Designing a helical minibinder for Tritrichomonas foetus charged multivesicular body protein 3

This site asks a binder to cover oily, flexible side chains, many of them methionines, while accommodating the acidic and basic residues scattered among them along several helices. The target is charged multivesicular body protein 3 from Tritrichomonas foetus, possibly one domain of it. Nothing here is tested at the bench: structures and binding effects alike are computed.

Target sequence: MMNQVVRLPEVQATMCKLQQEMQKSGIAQEMMDDAMDAIDDTEPEDQELATKLIYNQIVGEINKAGTKQIEPIPIDPTEIQENPELVKLAAS

The starting binder has three helices and 88 residues: SKLREYRKILSRAIEIFEILAEFIEENLKELEGIAEALKELAEDLKEFEEALEDEETPETEKTYKRVGKLSIVIQKFIKKRIVAAAAA

Modelled complex:
Amino acid sequence: MMNQVVRLPEVQATMCKLQQEMQKSGIAQEMMDDAMDAIDDTEPEDQELATKLIYNQIVGEINKAGTKQIEPIPIDPTEIQENPELVKLAAS
Amino acid sequence: SKLREYRKILSRAIEIFEILAEFIEENLKELEGIAEALKELAEDLKEFEEALEDEETPETEKTYKRVGKLSIVIQKFIKKRIVAAAAA
């Protein structure tokens, strides 16, 4: 019970720390803010599909490097075809 | 429901943060600060997710949305770094 009250501020602080580390590593603050704002209106289902697509692209790069073999997440291609933003993401 | 979909996004983000952190530590040492923050966030999110099932607040929904957005942002950022390193 009491852990829930403490856990929320801890998550928020750690998210801020991650954003700060990304800024130190070369991401511009404006780019970070624009990316976060652009996602705000995305439906949860489309956001989940976008997450899977980007993850599978990262896994593909990792697998090509030969350091690990990570299984990609299965994605129904018909769900992608219905959303032009997801089609663009899949092509990149 | 939308809430159930946000919980799936949270669980996916935790998995992704752990995988990215391990990859960064092994292959992108200059980004070690990001890897440490990803590990801390993944652990905090696991505890938050378990505690959350018994409670419903507007702050909880905002946190789900922000975690999902941050997951996408960090993945795009790290992907660019992996691609850039491979091209160099």

Each variant is compared with the baseline, the best design up to that point. Swaps are always in the binder.

L70W changes a helix 3 leucine that rests on target M15 and L18. The predicted effect is strongly positive, and this variant becomes the baseline. The tryptophan keeps target M15, gives up L18 and reaches Q19 and M36. Its long, flat ring probably helps by bridging methionines that leucine cannot span.

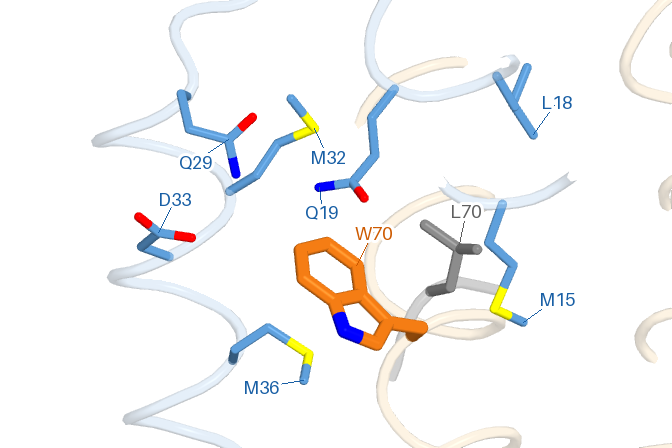
L70W with target M15, L18, Q19 and M36; in close-ups the old side chain is gray, the new one orange and target residues blue. Only one of the repeated predictions is pictured each time, with dashes for its possible hydrogen bonds; the discussion ignores those that don't recur across predictions.

The next variant combines F23Y in helix 1 with V67A and W70V in helix 3. The old residues touch, respectively, target I62 and A65, target V11, and target M15, Q19 and M36. It underperforms in silico and is dropped. Binder Y23 hydrogen-bonds to target T67, but A67 loses target V11, and V70 trades target Q19 and M36 for V5. Shrinking the helix 3 side chains plausibly loosens the packing, though no swap is isolated.

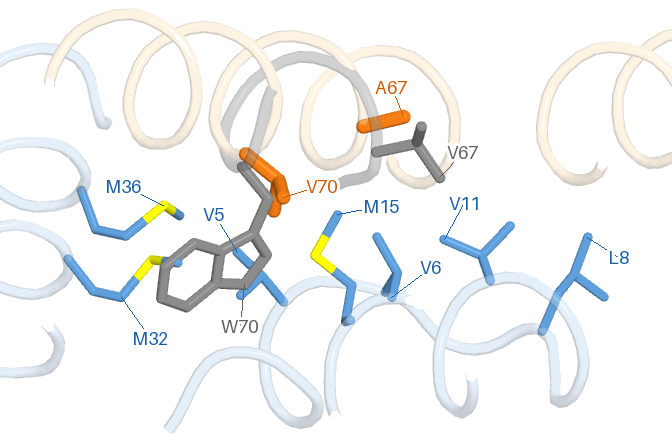
W70V and V67A, shown with target V5, V6, V11, M15 and M36.

T63N replaces a helix 3 threonine lying against target L8. Computed binding hardly moves, so the baseline stays. The asparagine leaves L8 and hydrogen-bonds to target Q4, apparently an even exchange of nonpolar for polar contact.

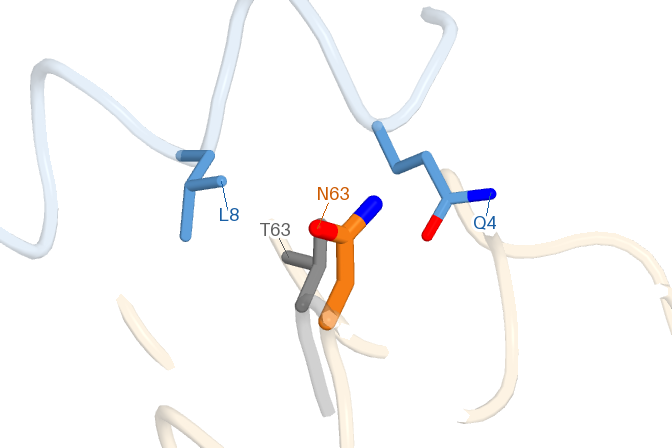
T63N beside target Q4 and L8.

F23V alters the helix 1 phenylalanine that covers target I62 and A65. The swap is predicted to weaken binding and is not kept. Valine touches only I62, and its short, branched side chain probably covers this hydrophobic patch less fully than a ring does.

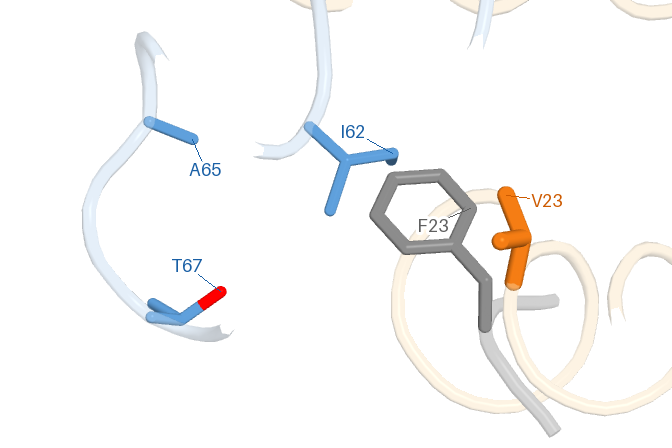
F23V with target I62, A65 and T67.

V67I, I74F and K76M come together in helix 3. Beforehand, the valine touches target V11 and the isoleucine target L18 and M22, while the lysine lies on target A35 and L89 and hydrogen-bonds to L89 and S92. The calculation favors the variant, and all three swaps enter the baseline. Binder I67 keeps target V11, F74 adds target M15 and Q19 to its earlier partners, and M76 gives up the hydrogen bonds and sits between target I54 and L89. Fuller nonpolar packing is the likely gain, but the credit cannot be divided.

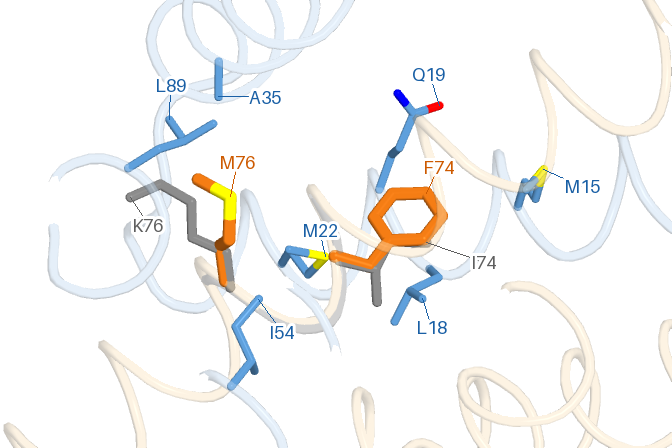
K76M and I74F among target M15, L18, Q19, M22, I54 and L89.

In helix 2, I34V shortens a side chain that meets target E21 and M22. The predicted effect is neutral, and isoleucine stays. Valine retains only E21; the loss may matter little because binder F74 also covers target M22.

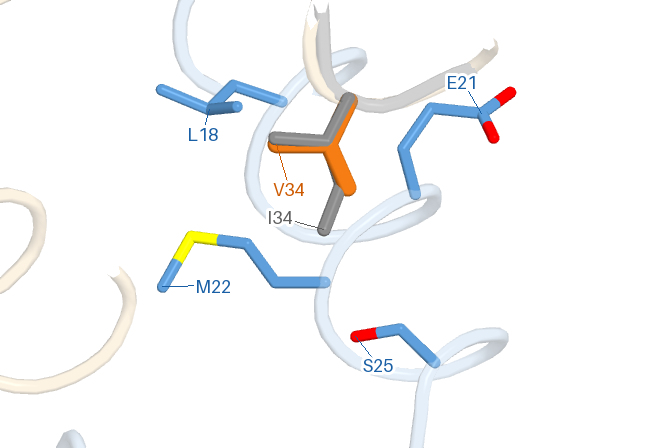
I34V near target E21 and M22.

Another variant makes one swap per helix: K8R, D44S and W70K. Binder K8 only grazes target E48; D44 touches target E10 and V11 and hydrogen-bonds to T14; W70 now spans target M15 and M36. It performs on a par with the baseline in silico and is not adopted. Binder R8 forms a salt bridge with target E48, and S44 keeps the bond to target T14 while removing an acid next to target E10. Binder K70 still reaches both methionines and hydrogen-bonds to target Q19. Lysine's long carbon chain may stand in for the ring, or the other swaps may offset a loss.

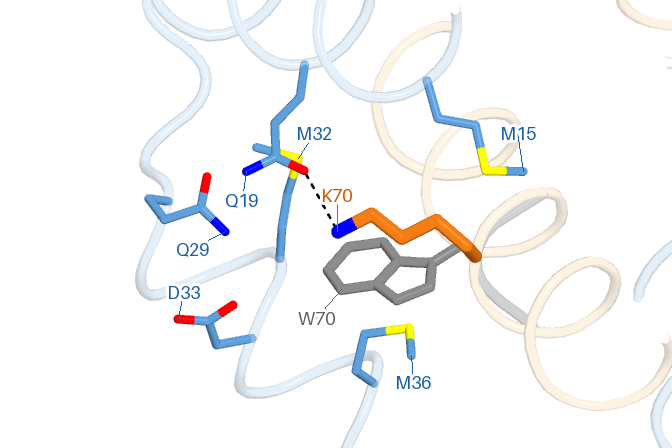
W70K with target M15, Q19 and M36.

E15I exchanges a helix 1 glutamate that leans on target Y55 and hydrogen-bonds to it. The calculation shows no real preference, leaving the baseline as it is. Isoleucine scarcely reaches the tyrosine, which suggests that the glutamate's contact contributes little.

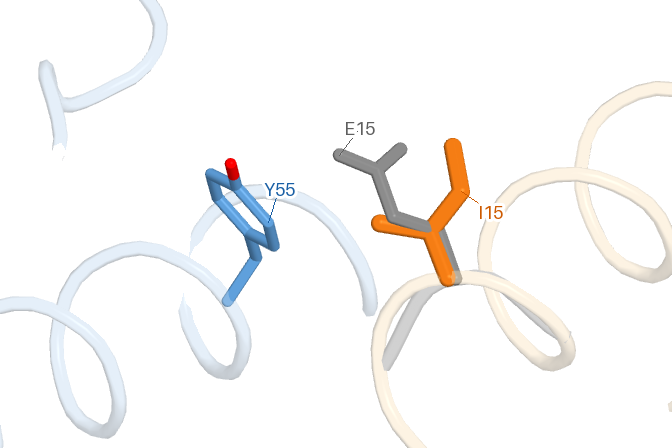
E15I next to target Y55.

F77M acts on the helix 3 ring nestled among target I27, M31, M32 and A35. Computed binding holds steady, and phenylalanine is retained. Methionine keeps I27, M31 and M32 and trades A35 for target M22. A flexible hydrophobic chain seems to fill this space about as well as the ring.

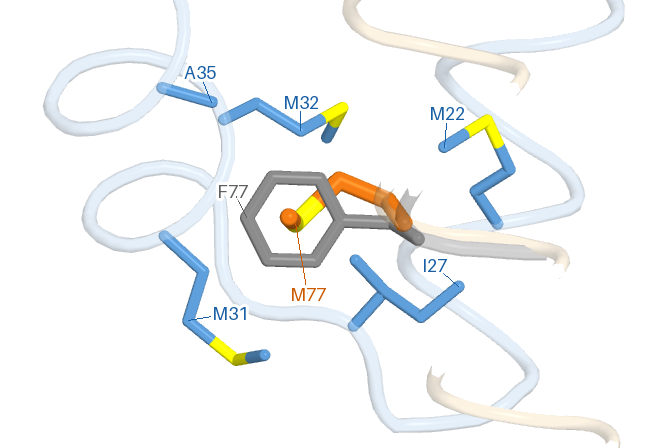
F77M amid target M22, I27, M31, M32 and A35.

F23Y, now on its own, adds a hydroxyl to the helix 1 ring over target I62 and A65. It is predicted to leave binding much the same and is not carried forward. Tyrosine keeps I62 and loses A65, as valine does, so valine's deficit probably reflects the missing ring more than the missing A65 contact. The result also points to V67A or W70V as the liability in the earlier combination, although the baseline has since changed.

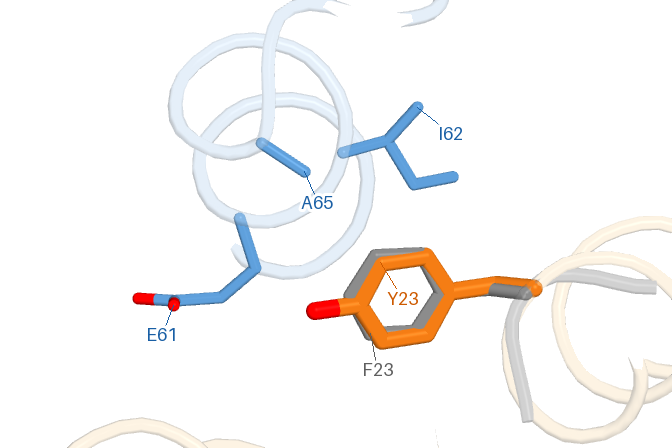
F23Y alongside target E61, I62 and A65.

E5Q and I16M in helix 1 are paired with F77Y in helix 3. The glutamate touches target P44, the isoleucine target Y55, and the phenylalanine target I27, M31, M32 and A35. Computed binding goes down, and the baseline stands. All those contacts survive, while binder M16 adds target I58 and Y77 hydrogen-bonds to the backbone of target M31. These contacts do not explain the decline. Burying a hydroxyl or lengthening position 16 could be costly, but neither is isolated here.

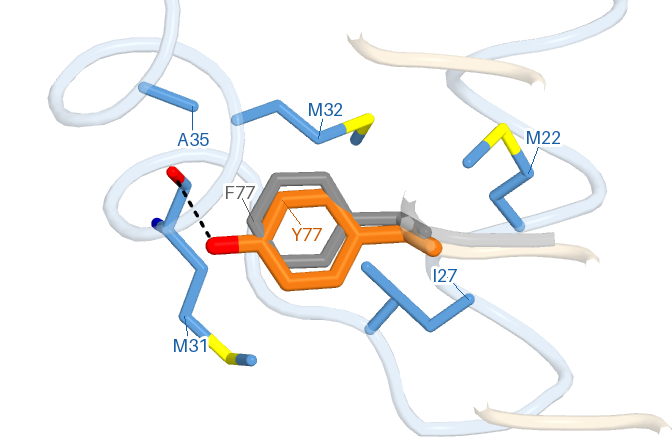
F77Y surrounded by target I27, M31, M32 and A35.

T60S trims a helix 3 threonine that only brushes target Q4. The predicted effect is negligible, and threonine remains. Serine is just as distant, as might be expected at the fringe of the interface.

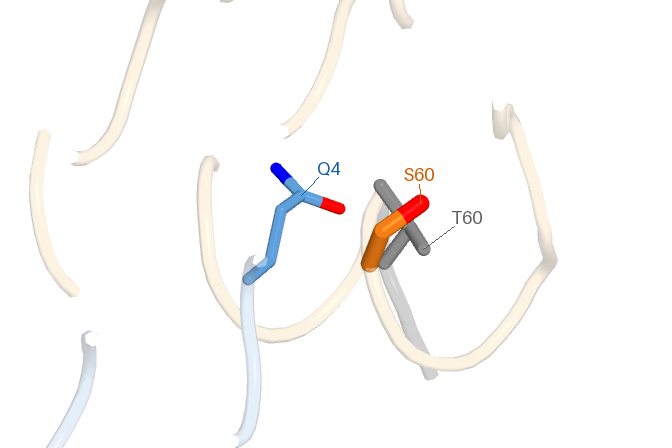
T60S near target Q4.

E22M in helix 1 accompanies F77P and R81G in helix 3. The glutamate forms a salt bridge with target K68, the phenylalanine lies among target I27, M31, M32 and A35, and the arginine hydrogen-bonds to the backbone of target S25. This variant is disfavored by the calculation and set aside. Binder M22 touches target K68 without the charge pairing, P77 reaches only target M22 and M32, and G81 loses the hydrogen bond. Proline and glycine also tend to destabilize helices, so lost contacts and a weakened helix 3 may both contribute.

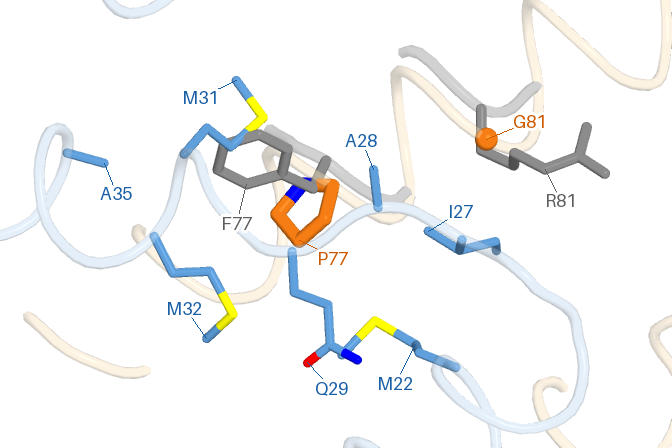
F77P and R81G with target M22, I27, M31, M32 and A35.

A51R changes a helix 2 alanine that touches target N3. Computed binding is essentially level, and alanine stays. The arginine leaves N3 and only skims target L8. Binder E47 and F48 lose their contacts with target R7, suggesting some tolerance at this end of the interface.

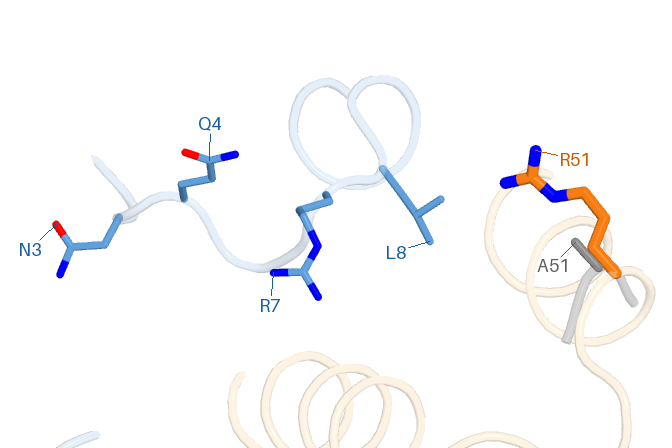
A51R with target N3, Q4, R7 and L8.

I16W enlarges the helix 1 residue resting on target Y55. The predicted effect is negative, so isoleucine is kept. Tryptophan touches target T51 and I73 as well as Y55, but binder R12 loses target T51 and binder E15 loses target Y55. Since E15 can be replaced without a predicted cost, broader crowding by the ring is a likelier cause than that loss alone.

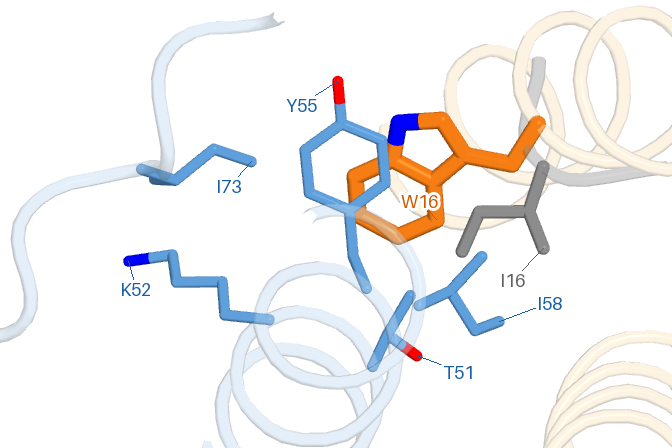
I16W with target T51, Y55 and I73.

R12M, I34V and K80R fall in helices 1, 2 and 3, respectively. The arginine forms a salt bridge with target E48 and touches T51 and I73, the isoleucine meets target E21 and M22, and the lysine hydrogen-bonds to the backbone of target S92. The variant ties with the baseline in silico and does not replace it. Binder M12 lies on target T51 and K52, V34 keeps both partners, and R80 adds a bond to the side chain of target S92. Binder K8 takes over the salt bridge to target E48, which may cushion the loss of R12.

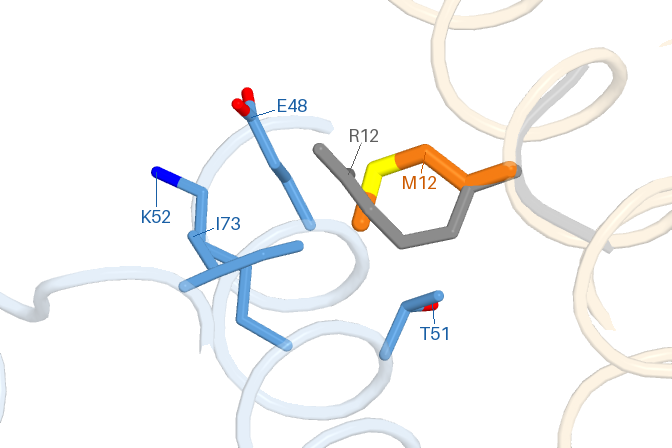
R12M with target E48, T51, K52 and I73.

The best design carries V67I, L70W, I74F and K76M. It far outperforms the start in silico, and its interface is predicted with confidence.

Final sequence: SKLREYRKILSRAIEIFEILAEFIEENLKELEGIAEALKELAEDLKEFEEALEDEETPETEKTYKRIGKWSIVFQMFIKKRIVAAAAA

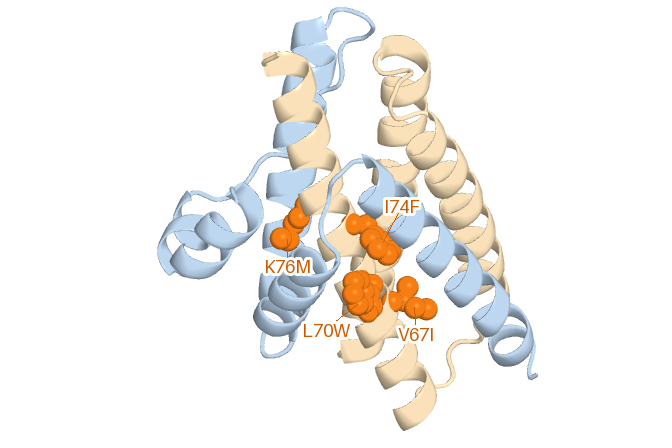
The final complex, with the target pale blue, the binder pale orange and side chains that differ from the start as orange spheres.

The predictions favor a binder whose helix 3 fills the target's methionine-rich surface. Binder position 70 does best with a side chain long enough to span target M15 and M36, and tryptophan has the clearest support. Binder I67 on target V11, F74 across target M15, L18, Q19 and M22, and M76 between target I54 and L89 are favored as a set. Position 77 accepts phenylalanine or methionine against target I27, M31 and M32. On helix 1, the calculation prefers an aromatic ring at 23 over target I62 and a compact isoleucine at 16 against target Y55. Salt bridges to target R7, K17, D40, E43, E48 and K68 border this packing, though none is tested alone, and binder positions 15, 34, 51, 60 and 63 tolerate the swaps tried.

The predictions argue against valine at 23 and tryptophan at 16. Less certainly, because the evidence comes from combined swaps, they also discourage shrinking 67 and 70 together, pairing methionine at 16 with tyrosine at 77, and putting proline and glycine into helix 3.